User: The target is a DUF4296 domain-containing protein from Spirosoma, possibly just one domain of it. Where does this antibody Fv sit on it?

Target: MLLSGWLVAACTAPENKPPEHLLTQDQMASILIDVHLAEAKISRINLHSTDSANIVYKHLEGAIFKKNGVDTATYRKSYIFYSSHPADMEAIYKRVTEELKKKVDAHSPKTS

Starting Fv: VH: EVQLVESGGGLVQPGGSLRLSCAASGYLFTLYPLNWVRQAPGKGLEWMGWIIPKFGYAIYADSVKGRFTFSLDTSKSTAYLQMNSLRAEDTAVYYCARQGPFGGFDYWGQGTLVTVSS VL: DIQMTQSPSSLSASVGDRVTITCKASQNIKKFLAWYQQKPGKAPKALIYSASKLQSGVPYRFSGSGSGTDFTLTISSLQPEDFATYYCQQYYSAPLTFGQGTKVEIK

Predicted complex (target, then binder):
Amino acid sequence: MLLSGWLVAACTAPENKPPEHLLTQDQMASILIDVHLAEAKISRINLHSTDSANIVYKHLEGAIFKKNGVDTATYRKSYIFYSSHPADMEAIYKRVTEELKKKVDAHSPKTS
Amino acid sequence: EVQLVESGGGLVQPGGSLRLSCAASGYLFTLYPLNWVRQAPGKGLEWMGWIIPKFGYAIYADSVKGRFTFSLDTSKSTAYLQMNSLRAEDTAVYYCARQGPFGGFDYWGQGTLVTVSS
Amino acid sequence: DIQMTQSPSSLSASVGDRVTITCKASQNIKKFLAWYQQKPGKAPKALIYSASKLQSGVPYRFSGSGSGTDFTLTISSLQPEDFATYYCQQYYSAPLTFGQGTKVEIK
Repeated sequence: MLLSGWLVAACTAPENKPPEHLLTQDQMASILIDVHLAEAKISRINLHSTDSANIVYKHLEGAIFKKNGVDTATYRKSYIFYSSHPADMEAIYKRVTEELKKKVDAHSPKTS
Repeated sequence: EVQLVESGGGLVQPGGSLRLSCAASGYLFTLYPLNWVRQAPGKGLEWMGWIIPKFGYAIYADSVKGRFTFSLDTSKSTAYLQMNSLRAEDTAVYYCARQGPFGGFDYWGQGTLVTVSS
Repeated sequence: DIQMTQSPSSLSASVGDRVTITCKASQNIKKFLAWYQQKPGKAPKALIYSASKLQSGVPYRFSGSGSGTDFTLTISSLQPEDFATYYCQQYYSAPLTFGQGTKVEIK
């Protein structure tokens, strides 16, 4: 019981008002690039369980937030806001996808 | 390798309660929003709401607000749907579905049937 | 709330036919529209996101087009495995809503 990650979802309305320190689209993209790079690293590691992968990711996430100079509360508010605004999130993920593709191409040069 | 598996469906009387599970595997559970969708027999799809697993932030459709609650156990990569005060019109197959990075639901579970009948 | 209206509700077509299904939104949803395929007794399967982007592993005979309020799913040459019900779905704003479905039957 004490070791479970139980979360009880609050009954809330969609976020319509930007939070006070809303991360910019570029800041969100930089964080999400690092998040998805961490996801890719974990998928390449032969972990024995889904629980182990989650623990490793949580550790990597701490480093990602520190690198990007963001606290969890600011990221939470910004992520929820952008998740409710698909045009903004599409713009963010367009950049994320472009940067991830560049990093994959840099490590796997084209043969032709 | 992304898989979502619903469980916990069954027969329940009107006014009863039931808890459904959605077990996720093959991806980092907290990175993607999760949606609940139901389909009454012979009918179309009805969105019931979504939850952001990392933060437990949820939005509910009006048809289920107040009666249904989303919850999570992130250590098990599992989402739960608590259904209370069940009615005959809640009879449906219940799906969980992952929201992809560009929107849309890129992976769905197989569904679990809930029948609300005397 | 954004209402999604599909037409036709059902259709019969022969293998090799070009099939067109339309979806109309009650408000401008830009390109935030997805298409799903559902075979009897099975879960829906993602076909199209962002109105026109093919999901990974989906055959090229499927295509989507449109923006704003009017959207189209096209199957360029119907195959026997395409017998299914097709749903459009907007994800522009909550509540997320689906069209009522279009059942495609093989003649």

Model: It covers a helical surface that includes Glu39, Glu61, Tyr79, Ile80 and Tyr93. All structures and binding outcomes here are computed predictions, not measurements. H: and L: mark the binder's heavy and light chains, target residues have no prefix, and each chain is numbered sequentially. The starting Fv is our first reference.

User: Does H:Tyr57Pro outperform the reference?

Model: No, it is predicted to underperform badly. Either residue at this CDR-H2 position touches Ile80, but with proline the pose shifts and CDR-H1 loses contacts, including H:Tyr32's hydrogen bond to Glu39. Proline's constrained backbone may distort its loop.

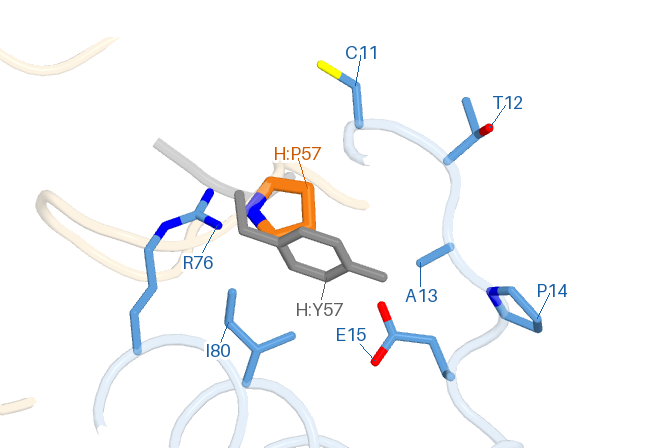
H:Tyr57Pro near Glu15, Arg76 and Ile80, with the old side chain gray, the new orange and target residues blue. These views use one predicted model apiece and draw its polar contacts as dashes; the discussion ignores those that don't recur across predictions.

User: Does H:Pro33Thr + H:Ile51Leu + H:Ile52Arg bind more tightly?

Model: No, predicted binding is far weaker, with no reliable pose. In the reference, H:Pro33 grazes Tyr79, H:Ile51 makes no lasting contact, and H:Ile52 rests against Tyr79 and Ile80. Charged arginine may suit that hydrophobic patch poorly, though the changes are not separated.

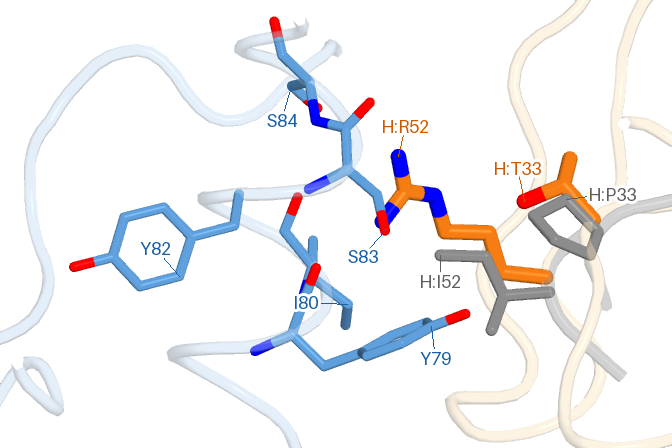
H:Ile52Arg + H:Pro33Thr, overlaid on the reference pose near Tyr79, Ile80 and Ser83.

User: Does H:Pro101Asn cost us any binding?

Model: No, it gains predicted binding and becomes the reference. This CDR-H3 position still meets Tyr93, while H:Phe102 gains packing against Lys94 and H:Lys54 against Glu61. Removing proline may let the loop settle better.

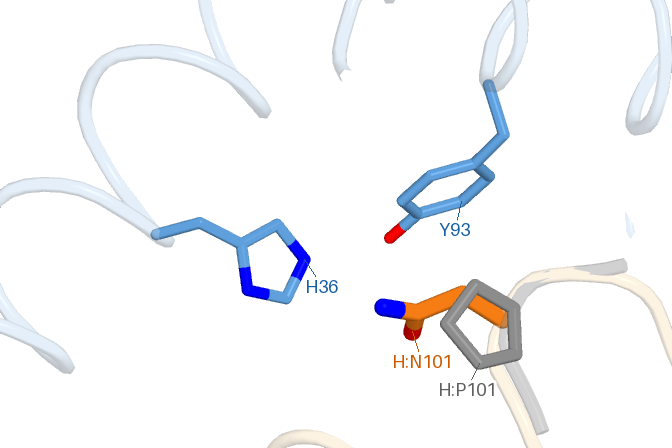
H:Pro101Asn beside His36 and Tyr93.

User: Which way does affinity move with H:Ile52Tyr + H:Gly56His + H:Asn101Met?

Model: Sharply downward in the prediction, and no dependable pose emerges. H:Gly56 has no stable contact to lose, whereas the other changes replace partners of Tyr79, Ile80 and Tyr93. Crowding by H:Tyr52 is one possible cause.

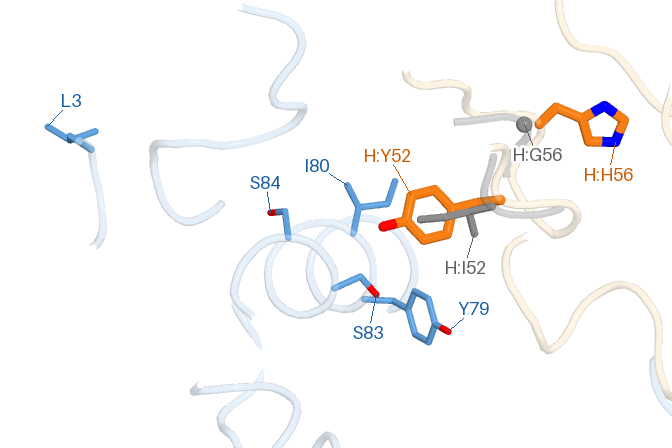
H:Ile52Tyr + H:Gly56His near Tyr79, Ile80 and Ser83.

User: Does H:Tyr32Asn + L:Ser50Asn outperform the reference?

Model: No, it is predicted to underperform. In CDR-H1, H:Tyr32 packs against and hydrogen-bonds to Glu39, while the shorter asparagine only brushes Tyr79. Neighboring H:Leu28 and H:Leu31 also lose some packing. L:Asn50 turns a glancing contact with Glu90 into a hydrogen bond, apparently too little compensation.

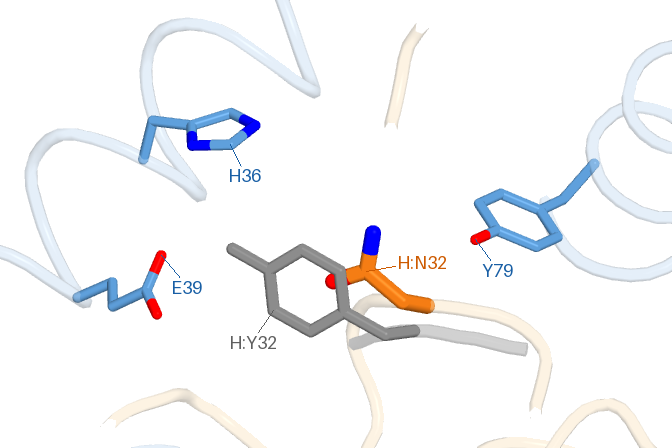
H:Tyr32Asn with His36, Glu39 and Tyr79.

User: Does H:Phe55Val bind more tightly?

Model: No, computed binding is much weaker, and the pose is uncertain. In CDR-H2, H:Phe55 lies against Tyr75, Arg76 and Tyr79. Valine is also hydrophobic but probably too small to replace the ring.

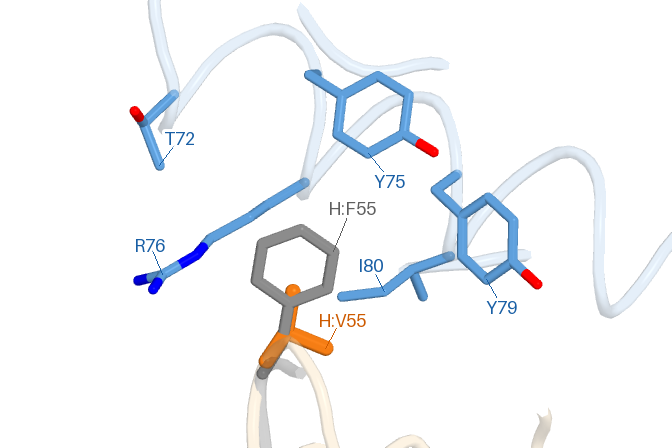
H:Phe55Val among Tyr75, Arg76 and Tyr79.

User: Does H:Gly56Trp + H:Asn101His cost us anything?

Model: Yes, predicted binding drops. H:Trp56 finds no consistent partner. H:His101 keeps the Tyr93 packing, reaches His36 and hydrogen-bonds to both, but packing against Glu39, Glu61 and Glu90 is lost elsewhere. Those losses may outweigh the local gain.

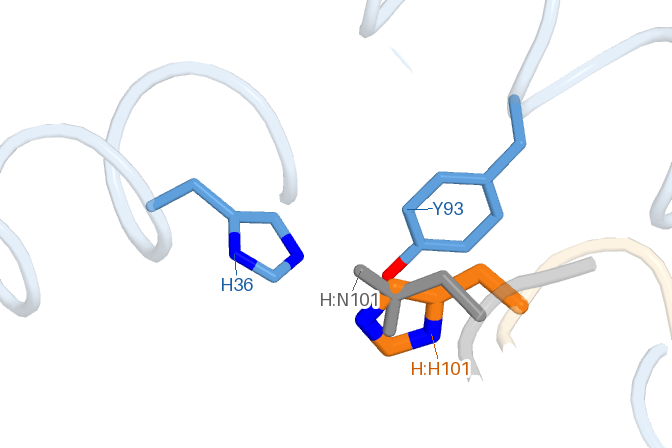
H:Asn101His beside His36 and Tyr93.

User: Where does affinity go with H:Tyr27Pro + H:Ile52Gly + H:Asn101Gln?

Model: Steeply downward, as modelled, with no trustworthy pose. H:Tyr27 only skims Thr50 in the reference, and H:Asn101 meets Tyr93. Glycine removes H:Ile52's hydrophobic side chain from Tyr79 and Ile80, a plausible cause, though the other changes may contribute.

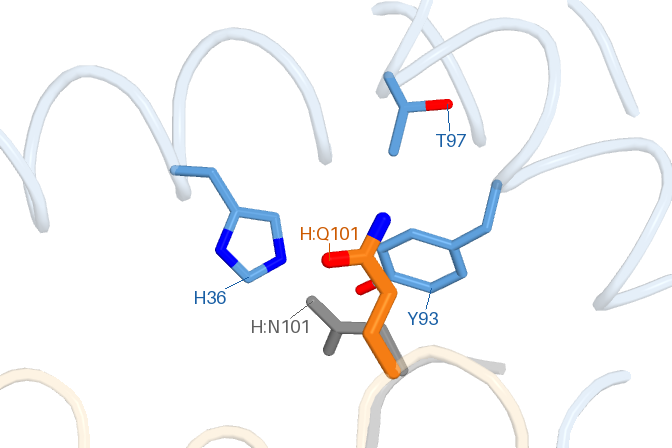
H:Asn101Gln, overlaid on the reference pose near His36, Tyr93 and Thr97.

User: Does H:Pro33Arg + L:Tyr92Asn outperform the reference?

Model: Yes, it is predicted to, and both changes carry forward. Where proline grazes Tyr79, H:Arg33 reaches Ser83 and hydrogen-bonds to its backbone. L:Asn92, in CDR-L3, brushes Pro86 as tyrosine does, and also Ser84. The pose shifts, parting H:Trp50 from Ser83 and H:Phe102 from Lys94. The new bond may help, but neither change is tested alone.

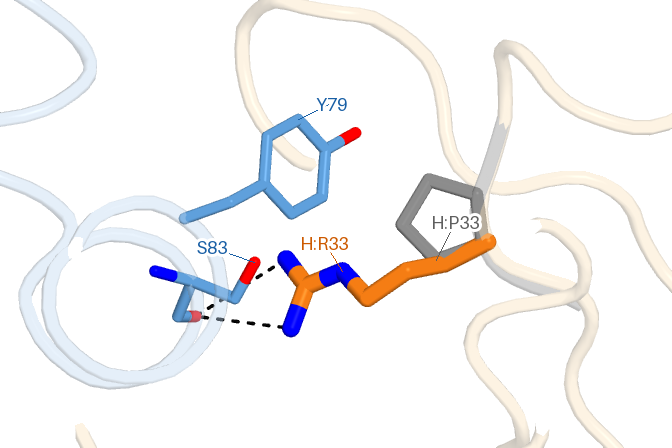
H:Pro33Arg near Tyr79 and Ser83.

User: Does H:Tyr57Asp + H:Ala58Thr bind more tightly?

Model: No, predicted binding is weaker. H:Asp57 keeps the Ile80 contact and adds a salt bridge to Arg76, while H:Thr58, like alanine, has no regular partner. These contacts do not explain the decline.

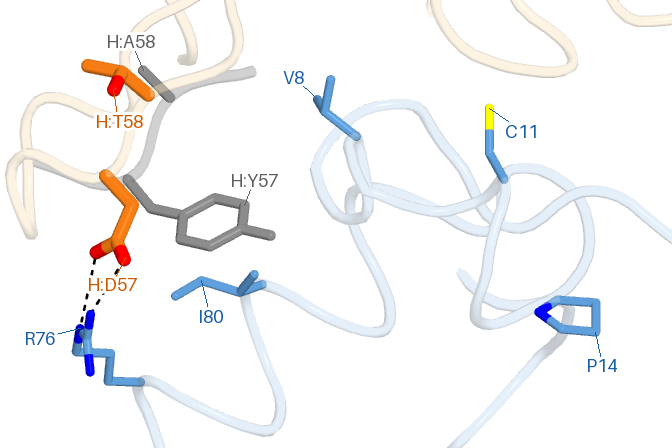
H:Tyr57Asp + H:Ala58Thr near Pro14, Arg76 and Ile80.

User: Is there a binding cost to H:Asn101Asp?

Model: Yes, a large predicted one. Packing against Tyr93 persists and the heavy framework even gains contacts, so the contacts offer no explanation. Since the side chains are similar in shape, the added negative charge is the likely problem.

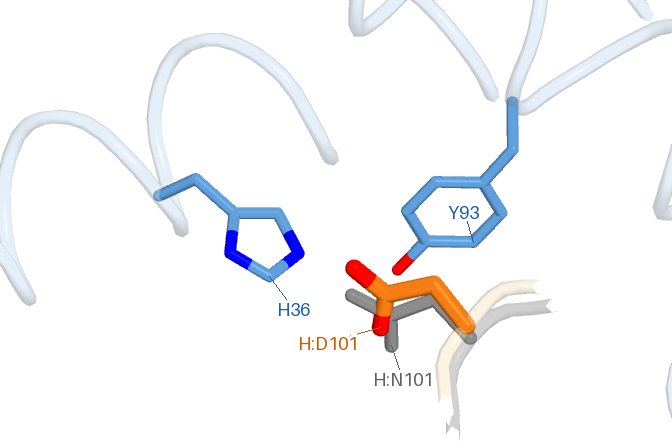
H:Asn101Asp beside His36 and Tyr93.

User: Which way does H:Arg33Ser + H:Phe55Asp move affinity?

Model: Far downward, by prediction. H:Ser33 gives up the Ser83 bond and hardly reaches Tyr79. H:Asp55 forms a salt bridge with Arg76 but loses Tyr75 and Tyr79, and packing against Glu61 and Glu90 is lost elsewhere. A charge pair may be a poor substitute for the ring, although both changes could matter.

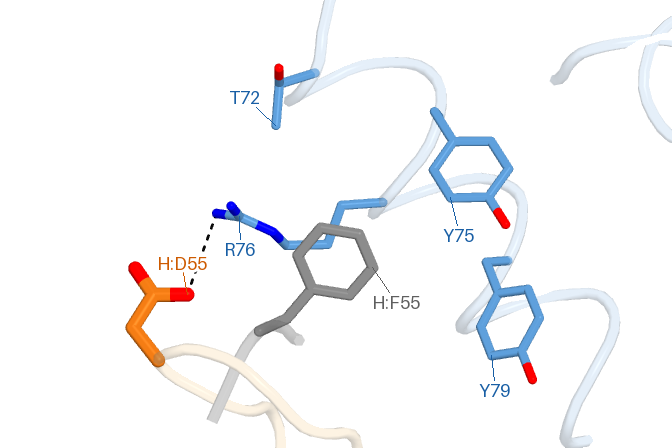
H:Phe55Asp among Tyr75, Arg76 and Tyr79.

User: Does H:Lys54Gln + H:Tyr57Asp outperform the reference?

Model: No, they are predicted to perform alike, so the reference stays. H:Gln54 replaces the salt bridge to Glu61 with a hydrogen bond, while H:Asp57 retains Ile80 and pairs with Arg76. Loss and gain may cancel.

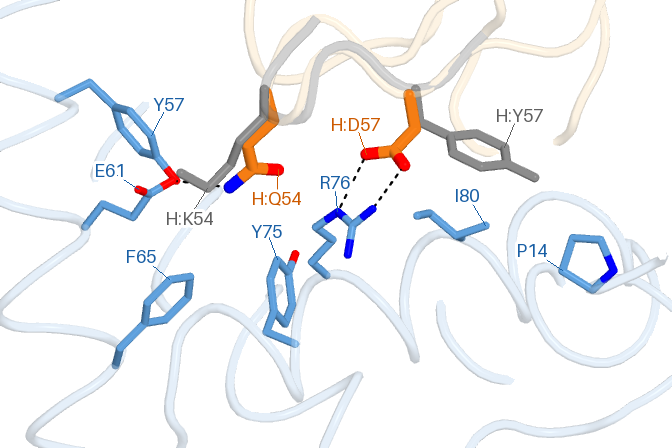
H:Lys54Gln + H:Tyr57Asp with Glu61, Arg76 and Ile80.

User: Does H:Arg33Ile + H:Lys54Arg + L:Ala94His bind more tightly?

Model: Yes, predicted binding is tighter, making this the reference. H:Arg54 keeps the Glu61 salt bridge and adds packing against Lys58, despite their like charges. L:His94 reaches Ser84, where alanine has no stable contact. H:Ile33 loses the backbone bond and only skims Tyr79 and Ser83. Elsewhere, H:Tyr57 gains Pro14 and Glu15, H:Thr30 meets the target's Tyr57, and H:Ser77 loses its bond to Asn54. Broader packing may explain the gain, but no single change can be credited.

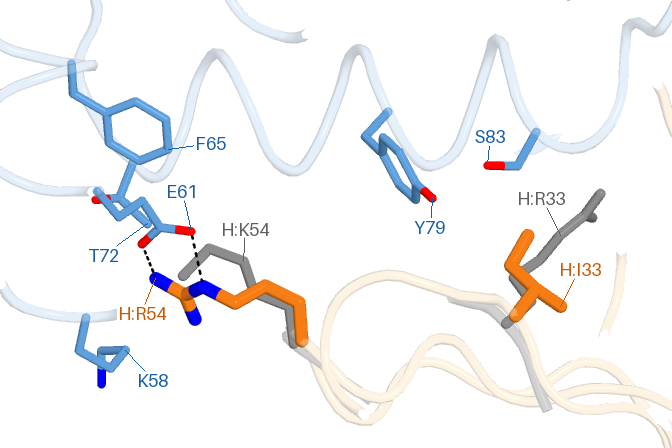
H:Lys54Arg + H:Arg33Ile with Lys58, Glu61, Tyr79 and Ser83.

User: Does H:Trp50His + H:Phe102Tyr cost us anything?

Model: No, predicted binding holds, and the reference stays. The smaller H:His50 loses Ser83, and L:His94 loses Ser84. H:Tyr102 keeps Tyr93 but trades packing against Glu90, Lys94 and Thr97 for a hydrogen bond to Thr97, which may compensate.

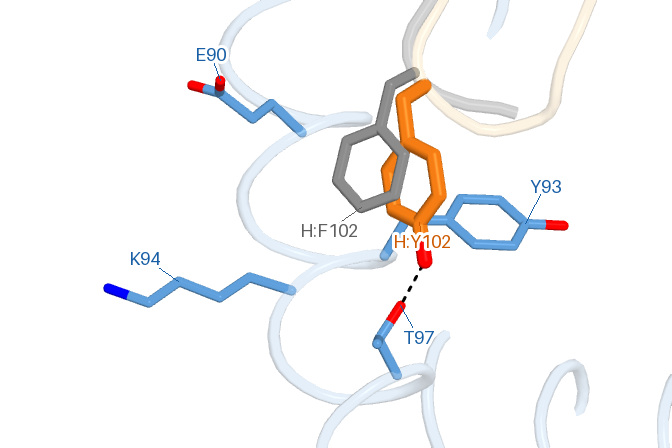
H:Phe102Tyr among Glu90, Tyr93, Lys94 and Thr97.

User: Where does affinity move with H:Tyr57Asp alone?

Model: Predicted affinity stays put, as does the reference. Aspartate keeps Ile80 and exchanges the Pro14 and Glu15 contacts for an Arg76 salt bridge. With packing both gained and lost elsewhere, the trade seems even.

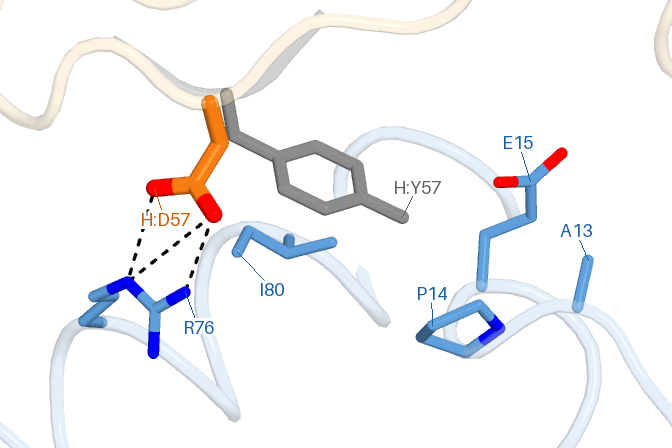
H:Tyr57Asp near Pro14, Glu15, Arg76 and Ile80.

User: Which design is best overall?

Model: The current reference, predicted to bind far better than the start, with a confidently modelled interface. It carries H:Pro33Ile + H:Lys54Arg + H:Pro101Asn + L:Tyr92Asn + L:Ala94His.

Final Fv: VH: EVQLVESGGGLVQPGGSLRLSCAASGYLFTLYILNWVRQAPGKGLEWMGWIIPRFGYAIYADSVKGRFTFSLDTSKSTAYLQMNSLRAEDTAVYYCARQGNFGGFDYWGQGTLVTVSS VL: DIQMTQSPSSLSASVGDRVTITCKASQNIKKFLAWYQQKPGKAPKALIYSASKLQSGVPYRFSGSGSGTDFTLTISSLQPEDFATYYCQQYNSHPLTFGQGTKVEIK

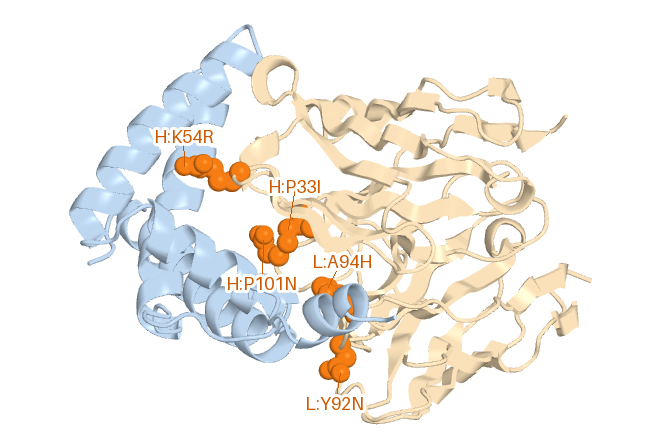
The final complex, with the target pale blue, the binder pale orange and side chains differing from the start as orange spheres.

User: What does this target want from a binder?

Model: The predictions favor a hydrophobic center in CDR-H2, with aromatic H:Phe55 against Tyr75, Arg76 and Tyr79. They probably also favor aliphatic H:Ile52 against Tyr79 and Ile80, and H:Tyr32 bonding to Glu39, though neither is changed alone. Tyr93 is best served by neutral H:Asn101 beside an aromatic residue such as H:Phe102.

Around these, the favored design pairs H:Arg54 with Glu61 and L:Lys31 with Glu90, while H:Leu28, H:Leu31, L:Phe32 and L:His94 extend the packing. H:Tyr57 can give way to aspartate in that design.

The predictions argue against proline in place of H:Tyr57, negative charge in place of H:Asn101, and small or acidic replacements for H:Phe55. They also discourage adding a hydrogen bond or salt bridge at the expense of the central packing.